# Fitting a helical minibinder to an Acinetobacter transglycosylase

A site that mixes exposed hydrophobic side chains with acidic and basic ones poses an awkward problem: a binder has to cover the greasy surface without stripping water from charges it cannot pair. The site here belonged to a transglycosylase SLT domain-containing protein from Acinetobacter baumannii, and the binder was a 94-residue minibinder with three helices.

Target sequence, possibly just one domain of the protein: MKQFEKHGNQLIRAAREVGVDPQKVILISGLESSFIANNVSESGATGLGQFTNGTFMDRIKASKHPELQALKGKSRSEILSYRSNPRIASLALAEHIKDAEERVKNLLEQMGSTHQLH

Starting binder: MSEEELKKIREKIKIIFMAIKALLKELEAGGDPDKIRMELKVLLKQGKKHLRIFREIAKKIGAYPKAIKELEKKYEENKEILKELEAKIKAKSQ

Backbone model:
């Protein structure tokens, strides 16, 4: 059974809510997790976004999405358990990608403004 | 006009390649590998998109076949560097 069929709609919806291209979120989740919502790597990276503990905690701390903000008052172990929740993981992954896109945009603008690029 | 558009796209691709090099230098200087890996994925996706557009327009006007080959080679080299980085991160995490 293709795992994408189980969670693809959650990835698409999360991407649209966050403002990221759904195709990017789907591609990265597939490459990272094989679309398995409870996938745990040997390093402990977990879920559709393959978040490590620290990266996920940082995502929850920084997020402005209401569903992720609702987790802030919970214990660390309870927050980390949401890495296997397909809805929460999809939102967190979409935000992680969006942050990377913003950092990349700033880097490219800096390099484009210096006409000594080689 | 198409030739000017191609020159602009080619320059964007070169800037993307320079940004990849800068992120790799940041990693060597102790930058966060999880953050940099995601940024590299974003850059490679943008590079692939602009390279596809460049190739399509250049083929339509019969121009720049050598530039297509050079840009594709550099894109593939950078893609391989990311694969090696991801392998190192997984091994280090174990």
């Amino acid at each position: 059974m293709k795992q994408f069929e189980k969670h693809g709609n959650q990835l698409i919806r999360a991407a649209r809510e966050v403002g990221v291209d759904p195709q990017k979120v789907i591609l990265i989740s597939g490459l990272e997790s094989s679309f398995i919502a409870n996938n745990v790597s040997e390093s402990g990276a977990t879920g559709l976004g393959q978040f490590t503990n620290g990266t996920f905690m940082d995502r929850i701390k920084a997020s402005k999405h209401p569903e992720l903000q609702a987790l802030k008052g919970k214990s660390r172990s309870e927050i980390l358990s949401y890495r296997s929740n397909p809805r929460i993981a999809s939102l967190a992954l979409a935000e992680h990608i969006k942050d990377a896109e913003e950092r990349v945009k700033n880097l490219l603008e800096q390099m484009g403004s210096t006409h000594q690029l080689h | 006009m198409s030739e000017e558009e191609l020159k602009k796209i080619r320059e964007k691709i070169k800037i993307i390649f320079m940004a990849i090099k800068a992120l790799l230098k940041e990693l060597e200087a102790g930058g966060d590998p999880d953050k940099i890996r995601m940024e590299l994925k974003v850059l490679l996706k943008q590079g692939k998109k602009h390279l596809r557009i460049f190739r399509e327009i250049a083929k339509k006007i019969g121009a720049y076949p050598k530039a297509i080959k050079e840009l594709e080679k550099k894109y593939e080299e950078n893609k391989e560097i990311l694969k090696e980085l991801e392998a190192k991160i997984k091994a280090k995490s174990q």

Every structure and change in binding described here was computed, not measured.

In the starting model, binder helix 2 laid M38, V42 and L43 across a surface that included target I28, A100, V104 and L108. Binder R37 and K41 formed salt bridges with target E32, and binder E39 paired with target R103. Helix 1 rested against target L107 and L108. Each mutant was made from the running best, initially this starting design, and compared with it. Mutations always refer to the binder.

## 1. K41R+V42N

The K41R+V42N mutant was predicted to bind the target worse. On helix 2, K41 had paired with target E32, while V42 had packed against target E101 and V104. The mutant could not be placed reliably, so its contacts were unknown. Arginine keeps the positive charge, whereas asparagine brings a polar amide to a packed position. That made V42N the likelier culprit, although the two were not separated.

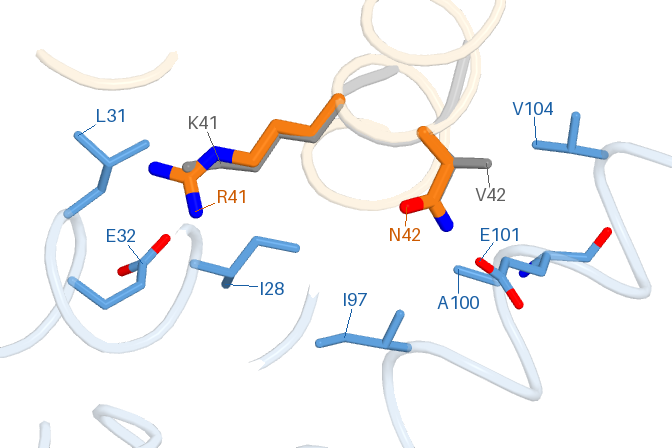
K41R+V42N laid onto the earlier pose near target I28, L31, E32, I97, A100, E101 and V104, with old side chains gray, new ones orange and target residues blue. Dashes in these pictures mark polar contacts in a single prediction; only those that persist from model to model count as bonds in the text.

## 2. V42N+Q94S

In this binder, V42N+Q94S reduced predicted binding. Besides replacing the same valine, it shortened the C-terminal glutamine, which had hydrogen-bonded to target E42. Again no dependable complex emerged. V42N was common to this mutant and the previous one, which suggested that burying an amide beside target V104 was costly.

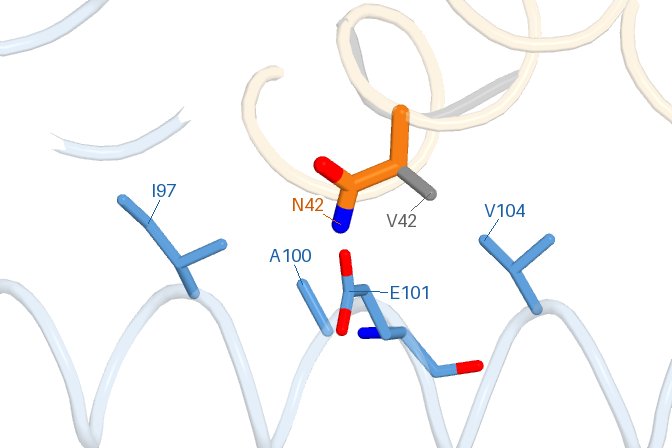
V42N laid onto the earlier pose beside target I97, A100, E101 and V104.

## 3. L23Y+K41R

When introduced into this binder, L23Y+K41R impaired modelled binding. L23 on helix 1 had rested on target L107, and the mutant gave no trustworthy arrangement to compare. Tyrosine may have been too bulky there, or arginine may have suited target E32 less well than lysine did. Either mutation could have been responsible.

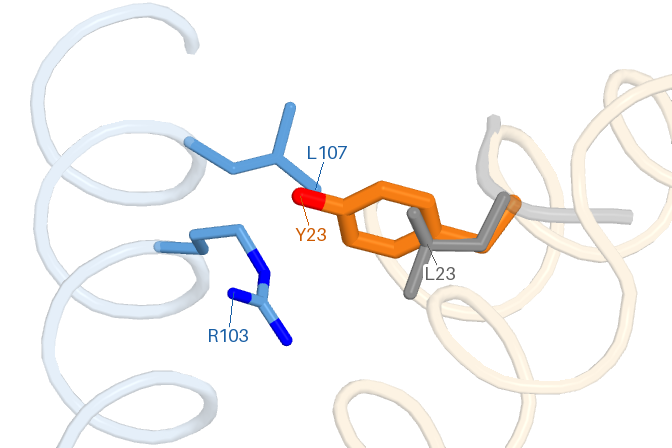
L23Y superimposed on the earlier pose, with target R103 and L107.

## 4. I15V+K35Y+Q94E

With I15V+K35Y+Q94E in place, predicted binding fell. Binder I15 had touched target L108, K35 had lain against the like-charged target R103, and Q94 had hydrogen-bonded to target E42. The new binding geometry was uncertain. Any relief from removing the lysine's charge may have been outweighed by the bulk of tyrosine, the shorter reach of valine or a new acid near target E42.

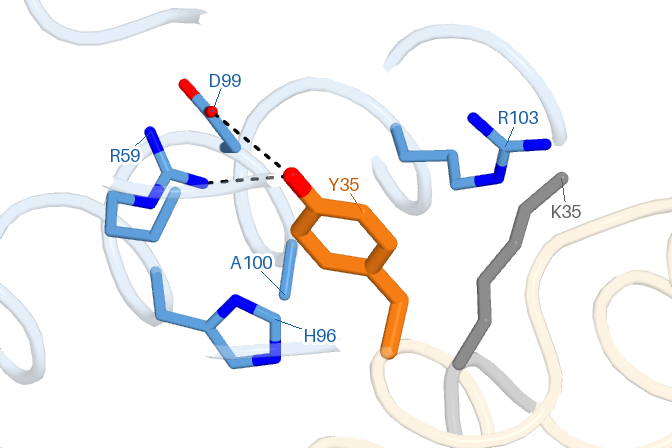
K35Y among target R59, H96, D99, A100 and R103.

## 5. I15W+E39I

The I15W+E39I mutant was expected to bind less well. E39 on helix 2 had packed against target A100, R103 and V104 while forming a salt bridge with the arginine. Isoleucine cannot supply that charge, and tryptophan needs much more room than I15 had occupied beside target L108. Without a credible model of the complex, both explanations stayed open.

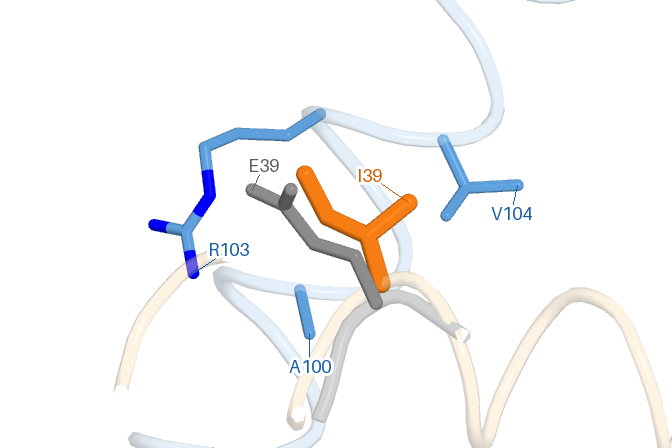
E39I laid onto the earlier pose next to target A100, R103 and V104.

## 6. E39N

On its own, E39N reduced computed binding, and the binder's placement became unreliable. Asparagine is polar like glutamate, but shorter and neutral. The simplest inference was that the starting design depended on the glutamate's charge against target R103, its reach toward target A100 and V104, or both.

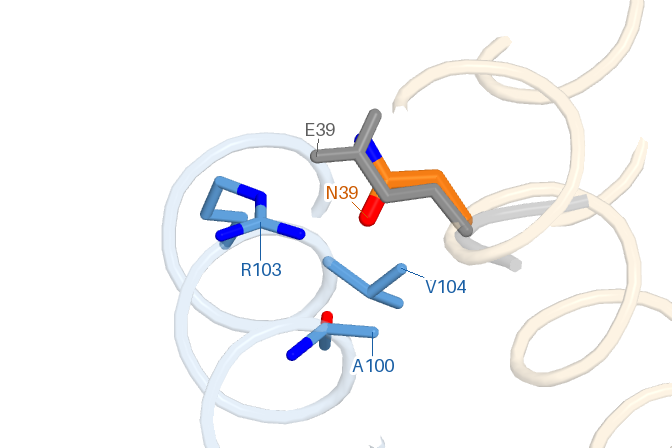
E39N superimposed on the earlier pose, with target A100, R103 and V104.

## 7. I16F+Q94A

Introducing I16F+Q94A had essentially no effect on predicted binding. F16 on helix 1 packed against target L108 as isoleucine had, and binder I15 and M18 gained packing on target M111. At the C-terminus, A94 lost the hydrogen bond to target E42 and only grazed it. The gains and losses may have cancelled, or none mattered much. The starting design remained the running best.

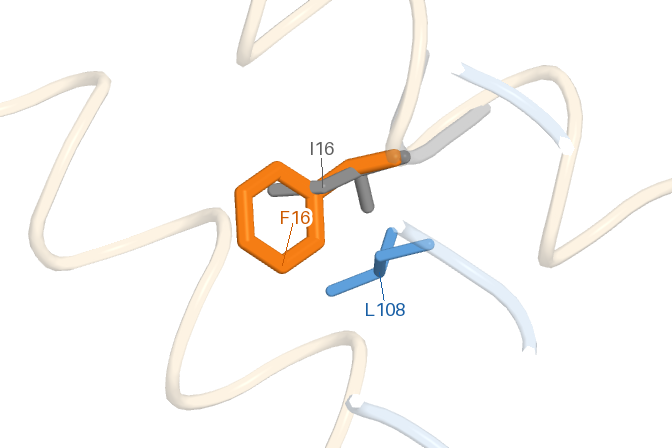
I16F beside target L108.

## 8. I81L

With I81L in place, modelled binding stayed level. Neither side chain at this helix 3 position made lasting contact with the target, so a neutral result fitted the conservative swap. Binder E86 no longer sat near the like-charged target E32, but that brought no evident benefit, and the mutation was not kept.

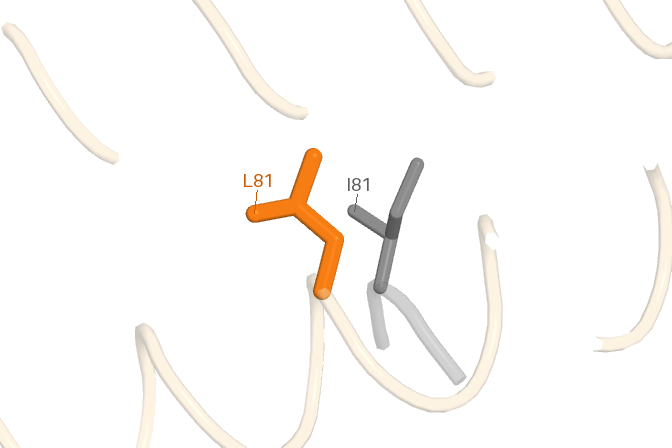
I81L, with no target residue close enough to be drawn.

## 9. V42A

The V42A mutant was predicted to be a worse binder. Valine's packing on target E101 and V104 gave way to a complex with no well-defined pose. Alanine adds no polar group, so lost bulk was the likely cause. Read alongside the V42N mutants, this suggested that the position needed a side chain both nonpolar and large enough to fill the space.

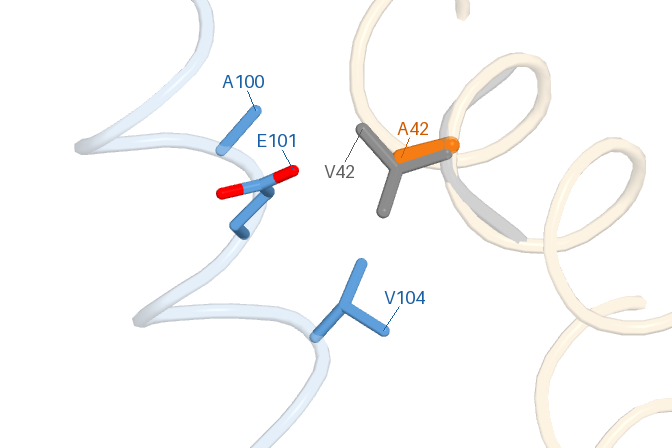
V42A laid onto the earlier pose near target A100, E101 and V104.

## 10. M18E

In this binder, M18E boosted predicted binding. Methionine on helix 1 had only brushed target M111. Glutamate made similarly light contact with target M111 and H115, while binder I15 gained packing on both. A charged residue may have suited this edge of the interface better and let the helix settle, though its own faint contacts explained little. M18E was carried forward in the new running best.

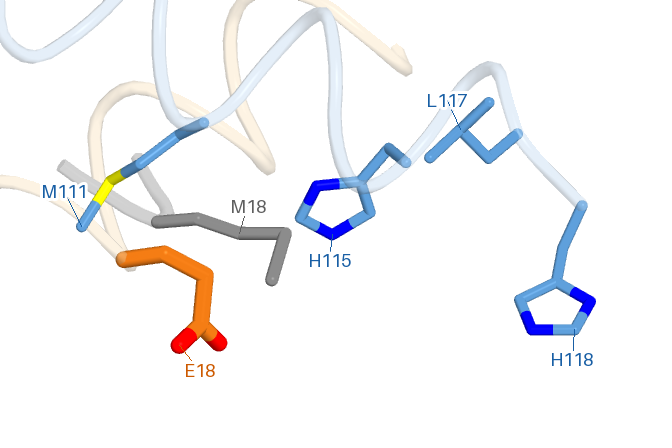
M18E near target M111, H115, L117 and H118.

## 11. I16K+E26N

When added to the running best, I16K+E26N impaired computed binding. On helix 1, I16 had packed on target L108 and E26 had formed a salt bridge with target R103. The mutant's contacts could not be assigned with confidence. Placing a charge beside leucine and removing a partner for arginine were both plausible costs.

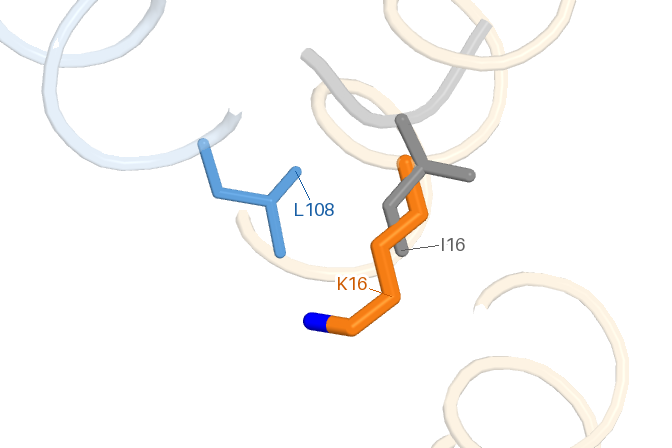
I16K beside target L108.

## 12. E39N

With E39N in place, this time alongside M18E, predicted binding fell again. E39 had retained its salt bridge to target R103 and its packing on target A100 and V104, and the mutant had no reliable bound position. The change on helix 1 apparently had not made this glutamate dispensable.

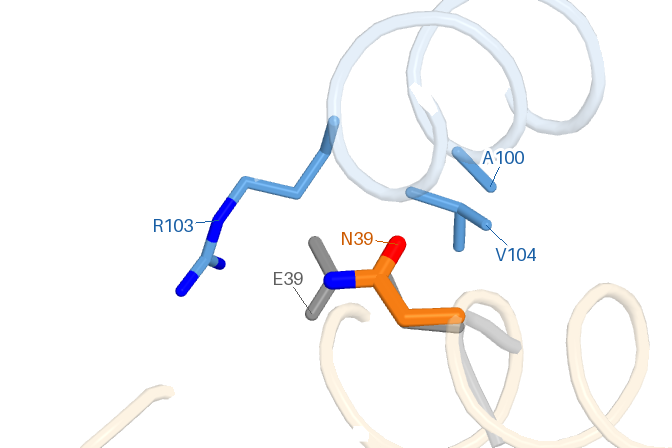
E39N with target A100, R103 and V104.

## 13. I15Y+I16V+Q94V

The I15Y+I16V+Q94V mutant was predicted to bind about as well as the running best. Y15 kept contact with target M111 and H115 but traded target L108 for G112, and the smaller V16 scarcely reached that leucine. Binder V94 settled on target S43, and binder E18 on target M111. Packing seemed to have been redistributed without net gain, and these mutations were not retained.

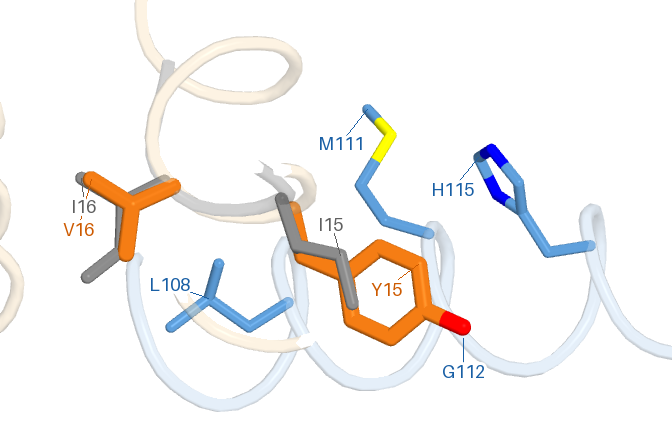
I15Y+I16V near target L108, M111, G112 and H115.

## 14. K41L

In this binder, K41L reduced modelled binding. Leucine could not keep lysine's salt bridge to target E32 and hardly touched that residue. The bridge from binder E26 to target R103 also disappeared. Binder K35 gained packing on that arginine and binder D32 no longer lay near target D58, but neither change made up the difference. The result pointed to a need for positive charge opposite target E32.

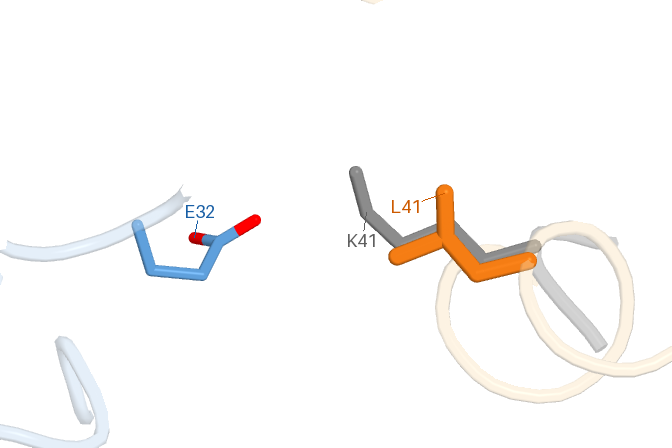
K41L opposite target E32.

## 15. E11D+I15R+K45I

When introduced together, E11D+I15R+K45I greatly improved predicted binding. On helix 2, K45 had packed on target L27 alone, whereas I45 engaged target K24, L27 and I28. A branched hydrophobic residue plausibly suited that leucine and isoleucine patch better than lysine did.

On helix 1, D11 gave up a faint contact with target H115, and R15 kept target M111 but lost L108 and H115. Binder I16 also loosened from target L108, while binder E18 packed on target M111 and Q94 regained its hydrogen bond to target E42. K45I offered the clearest chemical explanation, but no mutant isolated it. All three mutations entered the running best.

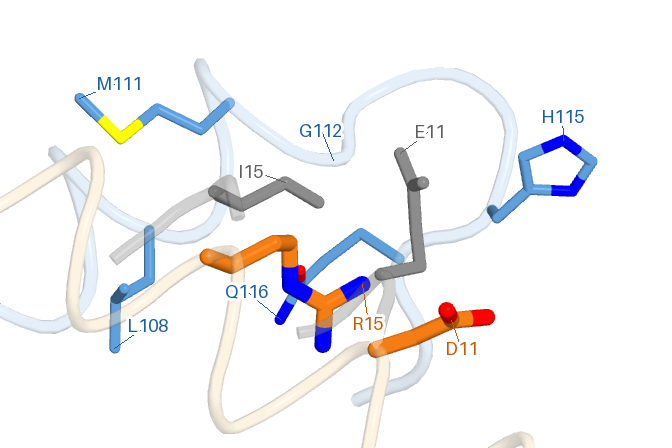
E11D+I15R near target L108, M111, G112, H115 and Q116.

## 16. E39N+L51A

With E39N+L51A in place, predicted binding rose. N39 still lay against target R103 but lost the salt bridge and the packing on target A100 and V104. Position 51 on helix 2 had no stable target contact before or after. Elsewhere, binder R37 gained a hydrogen bond to the backbone of target Q50, and binder K41 packed on target E32. Binder E86 left the vicinity of that acid, while S93 lost its packing on target S43 and Q94 its hydrogen bond.

E39N alone had twice lowered predicted binding, so context evidently mattered. L51A, the preceding three mutations or both may have let helix 2 sit differently, but the contacts did not settle this. Both mutations were carried forward.

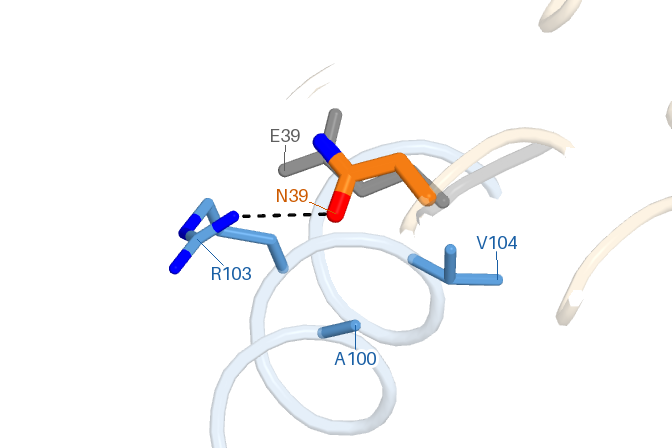
E39N beside target A100, R103 and V104.

## 17. I16M+L23W

The I16M+L23W mutant was computed to bind the target worse. M16 packed on target L108, which isoleucine had only grazed, and W23 reached target V104 as well as L107. These added contacts did not explain the loss. Crowding by a large ring at position 23 would also fit the earlier L23Y mutant, but neither aromatic was tested alone.

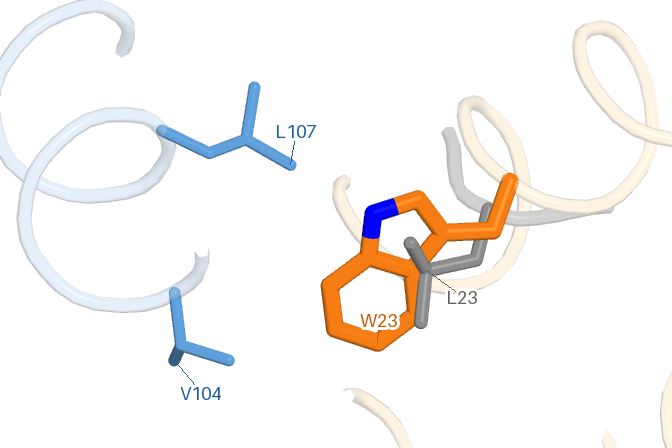
L23W next to target V104 and L107.

## The best design and what the predictions favored

The overall best was mutant 16, carrying E11D+I15R+M18E+E39N+K45I+L51A. It was predicted to bind far better than the starting design, and its interface was modelled with confidence.

Final sequence: MSEEELKKIRDKIKRIFEAIKALLKELEAGGDPDKIRMNLKVLLIQGKKHARIFREIAKKIGAYPKAIKELEKKYEENKEILKELEAKIKAKSQ

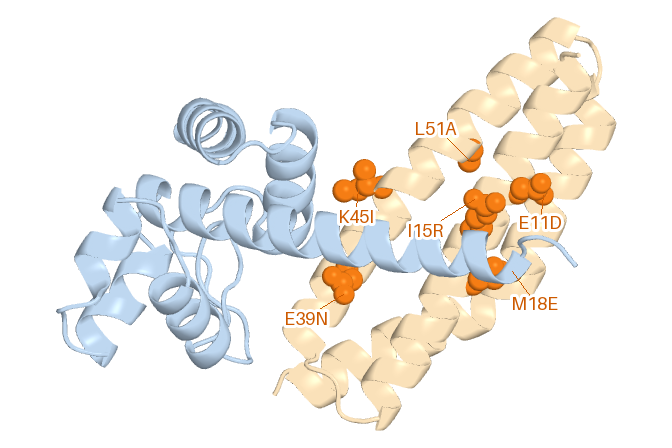
The whole final complex, with the target pale blue, the binder pale orange and side chains that differ from the start shown as orange spheres.

The predictions favored a nonpolar strip on binder helix 2. M38 lay on target I28, H96, I97 and A100, V42 on target E101 and V104, L43 on target V104 and L108, and I45 on target L27 and I28. Polar partners bordered the strip: the positive R37 and K41 paired with target E32, and D34 hydrogen-bonded to target T52 and T55. Binder positions 34, 37, 38 and 43 were never varied, so their roles rested on modelled contacts alone.

On helix 1, the favored arrangement put the aliphatic A19 and L23 against target L107, with charged residues at the edge. R15 lay on target M111 and G112, and E18 packed on target M111 and hydrogen-bonded to H115.

The predictions argued against shrinking binder V42 or replacing K41 with a hydrophobic residue. Less directly, they disfavored a polar residue at position 42, a charge at 16 and large aromatics at 23. At position 39, glutamate facing target R103 was preferred in the earlier designs, and asparagine was accepted only in company with the other final mutations.